# Mutating a nanobody against an ATP-cone domain-containing protein

The target was an ATP-cone domain-containing protein.

Target sequence: MEQTKYVVKRRNHAHLYDERKVYGSAYAACYVVMLNHRACEKIANKVTKNITTLVHKKKTISSTEIFHHVIRELKKHNKNAAFMYETHRDIA

Starting nanobody, numbered sequentially along the chain: QVQLVESGGGLVQAGGSLRLSCAASERTDSIKVMGWFRQAPGKEREFVAAIKLSDGRTDYADSVKGRFTISRDNNKNTISLQMNSLKPEDTAVYYCAASFPGRDPYFGGFKMHWGQGTQVTVSS

Folding the sequences together gives this model.
Amino acid sequence: MEQTKYVVKRRNHAHLYDERKVYGSAYAACYVVMLNHRACEKIANKVTKNITTLVHKKKTISSTEIFHHVIRELKKHNKNAAFMYETHRDIA
Amino acid sequence: QVQLVESGGGLVQAGGSLRLSCAASERTDSIKVMGWFRQAPGKEREFVAAIKLSDGRTDYADSVKGRFTISRDNNKNTISLQMNSLKPEDTAVYYCAASFPGRDPYFGGFKMHWGQGTQVTVSS
């Protein structure tokens, strides 16, 4: 069984890391700025791989850390998608 | 329900200017970003510009940087798009959009509301 990573949110709530949520959020950000589906899949896959590698190097990681890393990864591919991703998080 | 009303479209010669406006039907703190998209005949709708209503941060498509400026009013329910140095390839229906946080429990997504669009035609 692969090692499970936790996402530790503020106020000590812990959740299992789910790379599908990273993929879905990255895909949505690309889609809303009108990238075609092929581009959305390509970028979401690359972002997800990089974030998952980062998470697997740590026993725990906060959702805020993941959020900032996703922004940085999205900027490498499409700055407009990164803007949309960054601007829509409510801070808990 | 938020409704978006665009105005300011029209016909202009290449090199000219137009100013588009978009008013949200009601002020709502849940709108995070407003912006503009456009769709030329036979093409896909494309992103043009966006502004974060709370702090005024802006974002532009590369094709319009330096020519277009998005702005917001003081009460944050109206945005404008100043379009300078217009080119024939800027001809399109311009749609106002407003976006809200979605319900993705991990990172959120977002929901989009669209205006009906306003025609901009740039003659050569």

Every structure and every effect on binding described here came from computational prediction rather than measurement.

## Design 1: Lys52 to Arg

Binder Lys52, in CDR2, rested against the target's Thr87. Changing it to Arg gave a predicted loss. The arginine hydrogen-bonded to Thr87 and also reached target Phe83, so the contacts alone did not explain the drop.

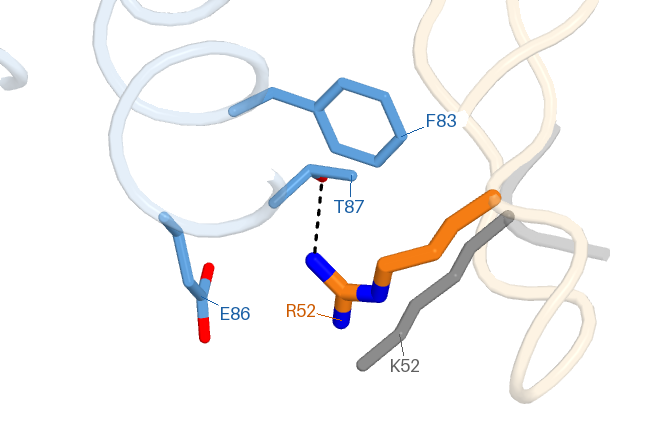
Lys52 to Arg beside target Phe83, Glu86 and Thr87, with the old side chain gray, the new one orange and target residues blue. These views use one predicted model apiece and draw its polar contacts as dashes; the text goes by what most predictions agree on, which may be fewer bonds.

## Design 2: Ala50 to Glu, Pro101 to Ile, Tyr106 to Ser

Binder Ala50, in CDR2, lay against target Phe83. In CDR3, Pro101 grazed target His88 and Asp90, and Tyr106 grazed Asp18. Computed binding went down sharply, and the complex could not be placed with confidence. Pressing a carboxylate against an aromatic ring may have been costly, but the three mutations could not be separated.

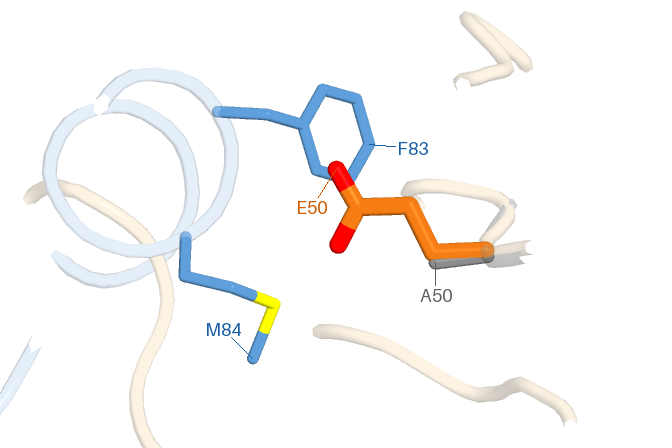
Ala50 to Glu near target Phe83 and Met84, with the variant overlaid on the earlier pose.

## Design 3: Lys111 to Asp

Lys111, in the binder's CDR3, had no lasting contact with the target. Predicted affinity rose with Asp, and this became the running best. The aspartate made no steady contact either. The charge reversal may have suited a target rich in Lys and Arg, or altered the shape of the loop.

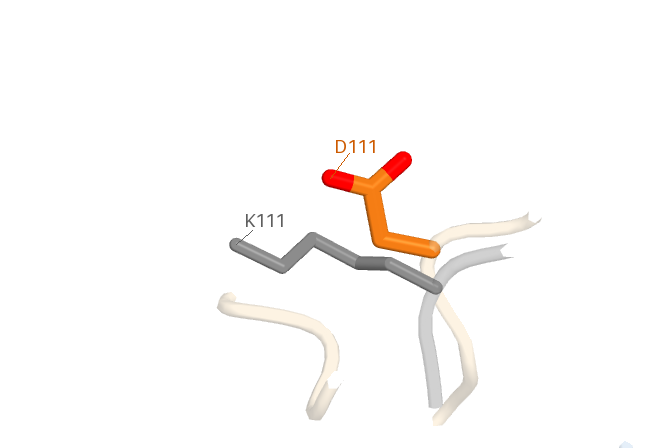
Lys111 to Asp, with no target residue close enough to draw.

## Design 4: Lys52 to Arg

The same CDR2 mutation was made with Asp111 in place, where binder Lys52 still lay against target Thr87. The result was a much poorer predicted binder. Arg52 hydrogen-bonded to Thr87 and formed a salt bridge with target Glu86, while binder Val33 moved from target Phe83 to Met84. The larger side chain may have disturbed the local fit, though its own contacts looked favorable.

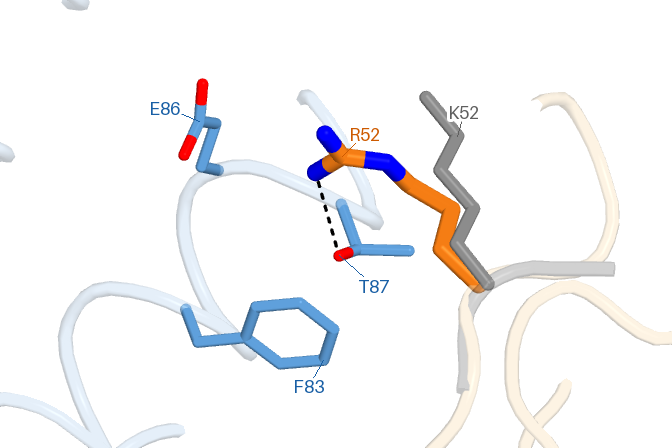
Lys52 to Arg with target Phe83, Glu86 and Thr87.

## Design 5: Arg103 to Tyr, Pro105 to Gly, Gly108 to Val

These CDR3 positions were hardly engaged: Arg103 had no steady partner, Pro105 brushed target Lys21, and Gly108 brushed target Ser25. Together the mutations were predicted to be advantageous, and all three entered the running best.

Tyr103 lay against target Arg89, to which the Gly105 backbone also hydrogen-bonded. Val108 packed against target Tyr85 and made a backbone hydrogen bond to Ser25. The unchanged binder Tyr106 now engaged target Tyr17 and Asp18, and binder Asp104 paired with target Arg10, although binder Val33 lost target Phe83. The loop seemed to have settled onto the target as a unit, so no single mutation could be credited.

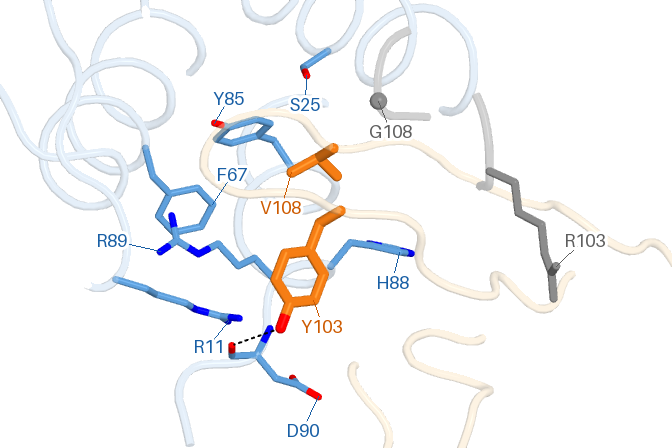
Gly108 to Val and Arg103 to Tyr among target Arg11, Ser25, Phe67, Tyr85, His88, Arg89 and Asp90.

## Design 6: Tyr103 to Leu, Asp104 to Phe, Phe107 to Leu

In the running best, Tyr103 lay on target Arg89, Asp104 paired with target Arg10, and Phe107 leaned on target Lys21. Computed binding went down. Leu107 kept Lys21, but Leu103 only skimmed target Asp90, and Phe104 traded the salt bridge for packing against Asp90. Hydrophobic replacements probably offered less to this charged patch than the residues they displaced.

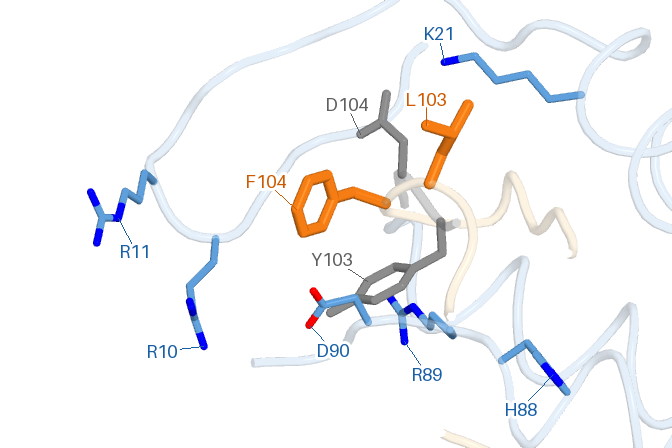
Tyr103 to Leu and Asp104 to Phe near target Arg10, Arg11, Lys21, His88, Arg89 and Asp90.

## Design 7: Pro101 to Gly

Pro101, in CDR3, made only glancing contact with target His88. Glycine brought a predicted gain and joined the running best. It touched His88 just as lightly, but binder Val108 now packed against that histidine. Removing the proline ring may have let the loop sit more closely.

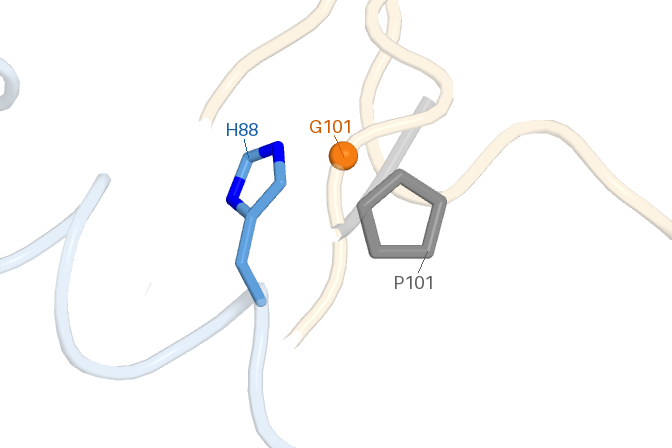
Pro101 to Gly beside target His88.

## Design 8: Asp104 to Gln

By this stage, Asp104 in CDR3 no longer held a steady contact with the target. Gln was predicted to be tolerated, leaving the running best unchanged. It found no partner either, suggesting that the earlier salt bridge to target Arg10 was dispensable.

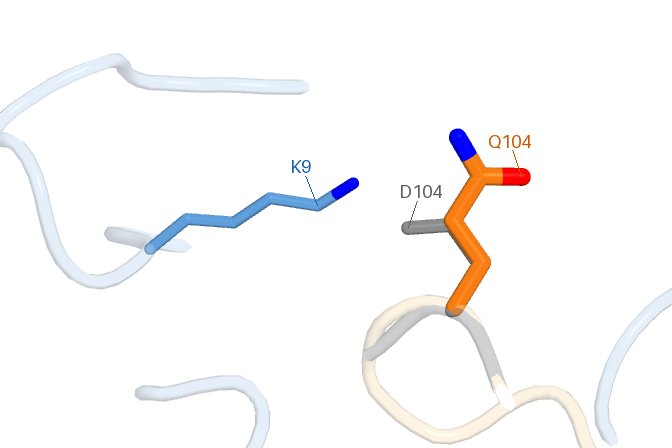
Asp104 to Gln near target Lys9.

## Design 9: Phe110 to Arg

Binder Phe110, in CDR3, sat among the target's helical residues Ala28, Ala29, Val32, Met84 and His88. With Arg, predicted affinity fell steeply. The arginine found no stable contact and the pose shifted. The loop made new contacts, including binder Phe107 on target Ala28, but binder Lys32, Lys52 and Tyr103 lost their holds on target His88, Asp90 and Arg89, respectively. This largely nonpolar site probably could not accommodate a charge.

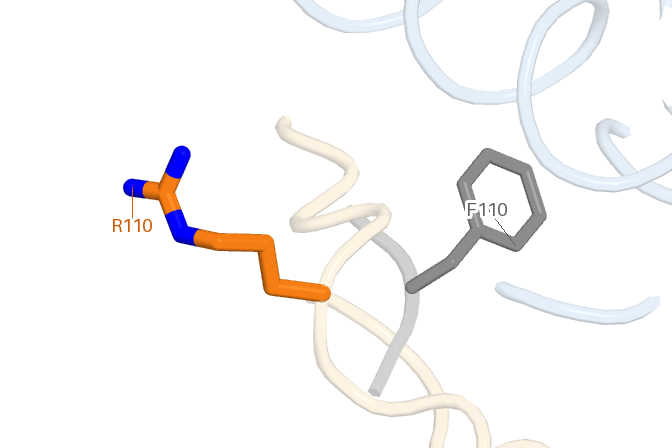
Phe110 to Arg, with the old binder overlaid on the new pose and no target residue close enough to draw.

## Design 10: Ser99 to Leu, Tyr103 to Lys, Val108 to Gly

In CDR3, Ser99 hydrogen-bonded to target His88, Tyr103 lay on Arg89, and Val108 engaged Ser25, Tyr85 and His88. The combination produced a large predicted loss. Leu99 packed against target Val32 and Met84 instead, while Lys103 and Gly108 had no steady partners. Binder Lys32 and Val33 also left His88, so the cost plausibly came from dismantling the contacts around that histidine.

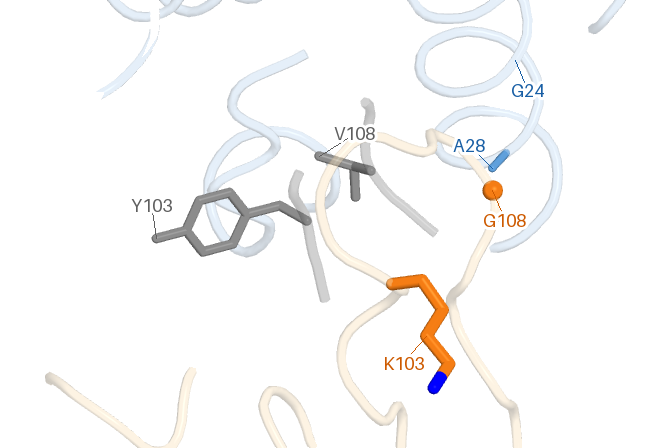
Val108 to Gly and Tyr103 to Lys, with target Gly24 and Ala28 drawn and the old binder overlaid on the new pose.

## Design 11: Gly102 to Arg

Gly102, in CDR3, lay at the edge of target His88. Computed binding hardly moved with Arg, and the mutation was not kept. The new side chain had no regular partner and presumably faced solvent.

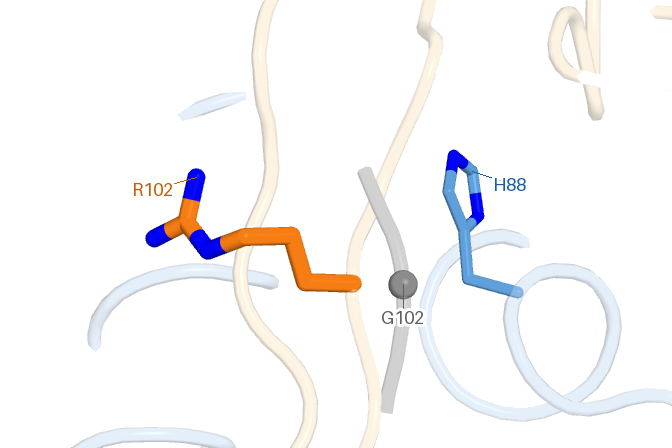
Gly102 to Arg near target His88.

## Design 12: Gly101 to Leu

Binder Gly101 only skimmed target His88. Leu made a poorer predicted binder, even though it packed against His88 and binder Asp104 gained a salt bridge to target Lys21. Since Gly had also outperformed Pro, small size or backbone freedom seemed to matter more here than direct contact.

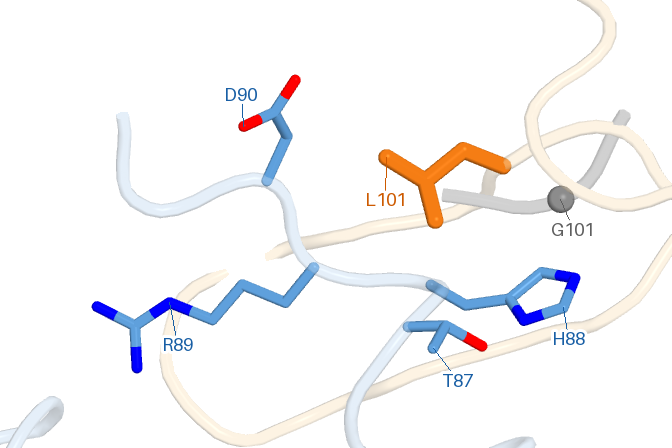
Gly101 to Leu with target Thr87, His88, Arg89 and Asp90.

## Design 13: Tyr103 to Arg, Gly105 to Ser, Val108 to Gly

Binder Tyr103 and Gly105 both held target Arg89, while Val108 met target Ser25, Tyr85 and His88. These changes were predicted to be severely damaging. Arg103 merely brushed target Asp90, Ser105 and Gly108 had no lasting contacts, and binder Tyr106 came away from target Tyr17. Binder Lys32 and Lys52 lost contacts too. The set largely reversed design 5, supporting the idea that these positions jointly seated the loop.

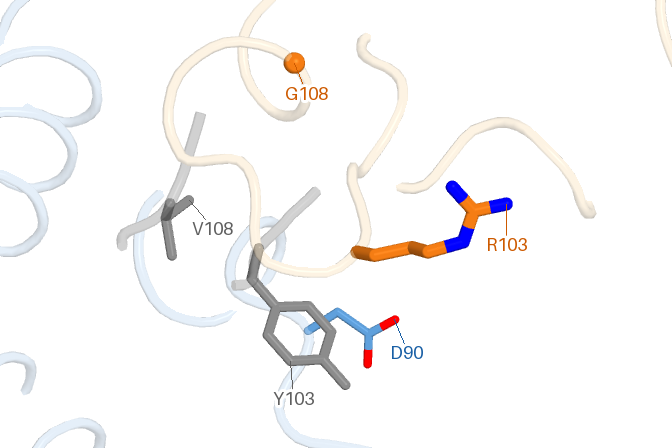
Val108 to Gly and Tyr103 to Arg with target Asp90, the old binder overlaid on the new pose.

## Design 14: Thr58 to Met

Thr58, in CDR2, lay just within reach of target Phe83. Met left predicted affinity about level and was not carried forward. The longer side chain came no further into contact with the ring, suggesting a peripheral position.

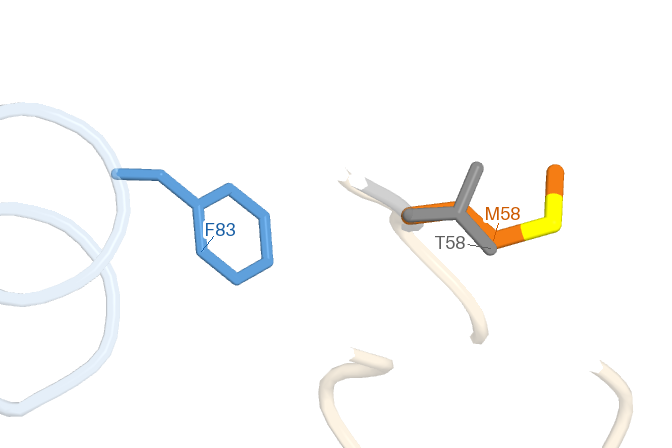
Thr58 to Met beside target Phe83.

## Design 15: Lys52 to Ile, Gly101 to Thr, Tyr103 to Glu

Binder Lys52 lay on target Thr87 and, in the running best, also formed a salt bridge with Asp90. Gly101 skimmed target His88, and Tyr103 rested on Arg89. Computed binding went far down.

Ile52 packed against target Phe83 and Thr87 but could not make the salt bridge. Thr101 and Glu103 hydrogen-bonded to the target backbone at His88 and Asp90, yet binder Lys32, Val33 and Ala50 lost their packing on target His88, Met84 and Phe83, respectively. The new bonds apparently did not repay those losses, for which no one mutation could be blamed.

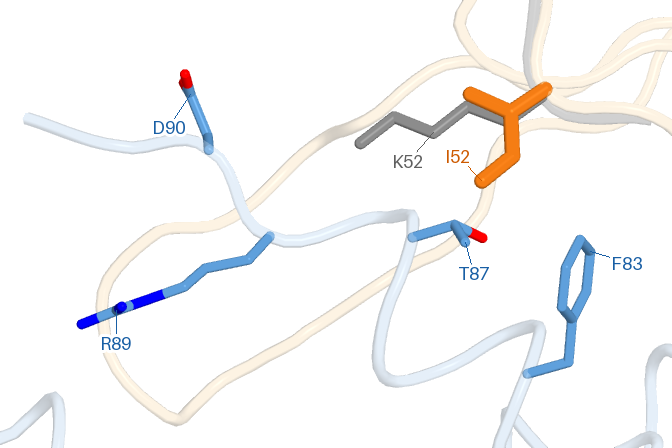
Lys52 to Ile among target Phe83, Thr87, Arg89 and Asp90.

## Design 16: Gly109 to Asp

Gly109, in CDR3, touched target His88 only faintly. Asp gave neither a predicted gain nor a loss, so the running best stood. Its contact was equally faint, implying room for a side chain but little for it to do.

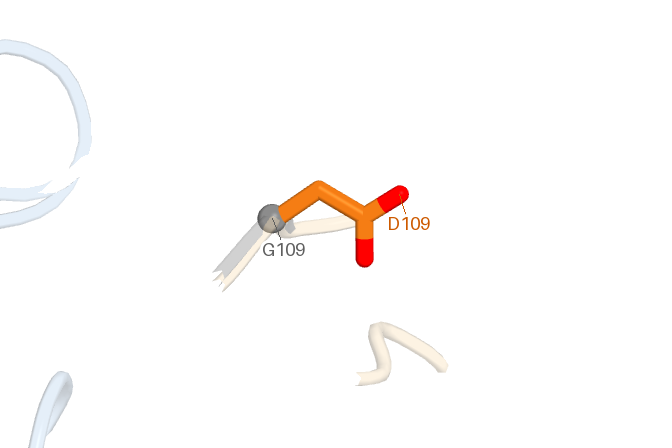
Gly109 to Asp, with no target residue near enough to draw.

## Design 17: Lys32 to Arg, Lys52 to Arg, Gly109 to Thr

Binder Lys32, in CDR1, packed against target His88 and Lys52 against Thr87, both forming salt bridges to Asp90. Gly109 grazed His88. The trio was predicted to be tolerated and was not adopted.

Arg32 preserved the contacts of the lysine, Arg52 kept Thr87 but lost Asp90, and Thr109 stayed marginal. Arg52 had brought predicted losses on its own, so its effect seemed to depend on the surrounding sequence.

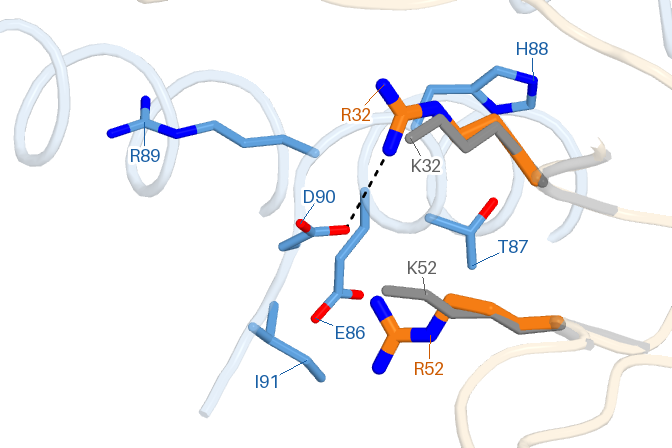
Lys52 to Arg and Lys32 to Arg with target Glu86, Thr87, His88, Arg89, Asp90 and Ile91.

## Design 18: Phe110 to Ala

Binder Phe110 filled the space between target Ala28, Ala29, Val32, Met84 and His88. Trimming it to Ala caused a large predicted loss. The methyl group scarcely reached the site. Binder Phe107 moved onto target Ala28, while binder Tyr103 and Gly105 released target Arg89 and Lys32 left His88. Taken with the Arg variant, this suggested that the position needed bulk as well as nonpolar character.

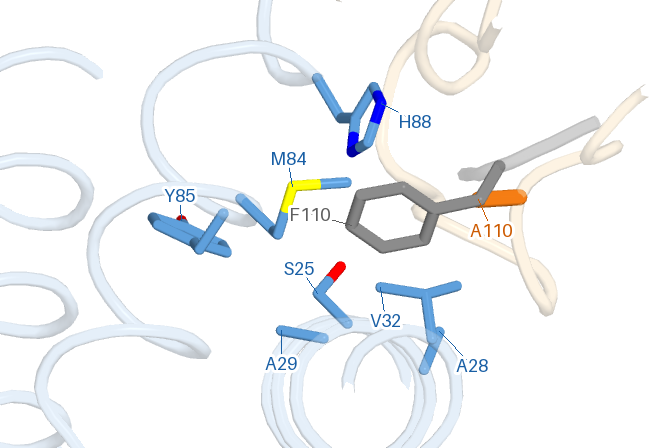
Phe110 to Ala among target Ser25, Ala28, Ala29, Val32, Met84, Tyr85 and His88.

## Design 19: Tyr106 to Ser

Binder Tyr106 was by now nestled among target Tyr17, Lys21, Val22, Ser63, Ile66 and Phe67. It hydrogen-bonded to the backbone of Asp18 and, through its own backbone, to Tyr85. Predicted affinity fell with Ser. The serine just brushed Lys21, and binder Tyr103 and Gly105 lost target Arg89. The ring had probably both filled this pocket and steadied the neighboring loop.

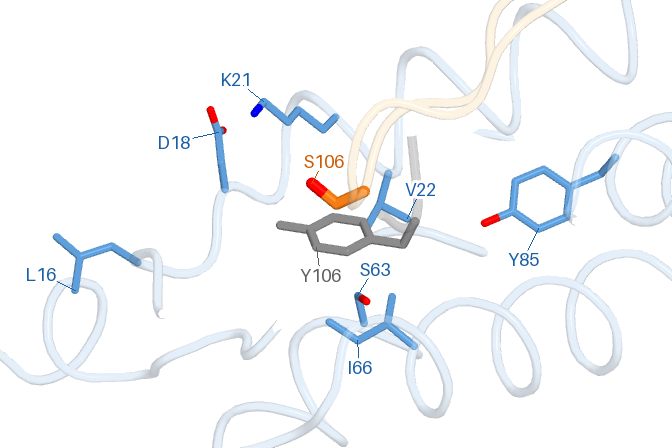
Tyr106 to Ser with target Leu16, Asp18, Lys21, Val22, Ser63, Ile66 and Tyr85.

## The final design and what the target wants

Design 7 was the best overall, carrying Pro101 to Gly, Arg103 to Tyr, Pro105 to Gly, Gly108 to Val and Lys111 to Asp, all in CDR3. It was a far better predicted binder than the start, with a confidently modelled interface.

Final sequence: QVQLVESGGGLVQAGGSLRLSCAASERTDSIKVMGWFRQAPGKEREFVAAIKLSDGRTDYADSVKGRFTISRDNNKNTISLQMNSLKPEDTAVYYCAASFGGYDGYFVGFDMHWGQGTQVTVSS

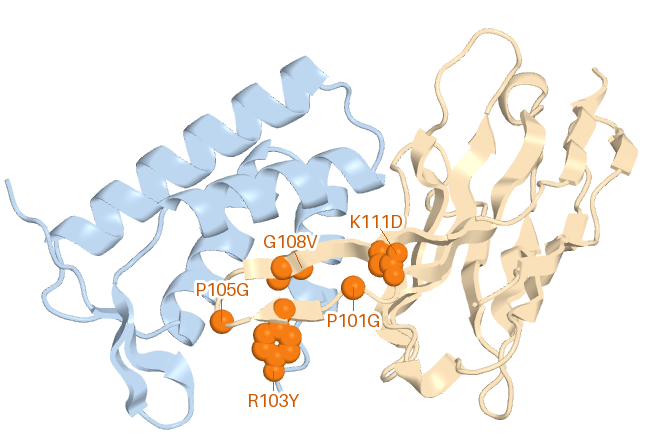
The whole final complex, with the target pale blue, the binder pale orange and the side chains that differ from the start as orange spheres.

The predictions favored two aromatic anchors on the binder: Phe110 in the nonpolar site around target Ala28, Val32 and Met84, and Tyr106 in the pocket lined by target Tyr17, Val22, Ile66 and Phe67. They also favored Gly at binder position 101 and an acid over a base at 111. Tyr103, Gly105 and Val108, supported only as a group, held the loop against target Arg89, Ser25, Tyr85 and His88.

Outside CDR3, the models kept basic binder residues at 32 and 52 beside target Asp90, with Lys the safer choice at 52, and the small Ala50 against target Phe83. Binder Phe37, Arg45, Phe47 and Trp114 covered target Val32, Val33 and Met34, while Arg57, Asp59 and Asp62 paired with target Glu86 and Lys79, though none of these was tested by mutation.

The substitutions tried at binder positions 58, 102 and 109, and Gln at 104, made little predicted difference. The predictions argued against shrinking either aromatic anchor, putting a charge at 110, adding bulk at 101, or giving up the contacts around target His88 and Arg89 for new ones elsewhere.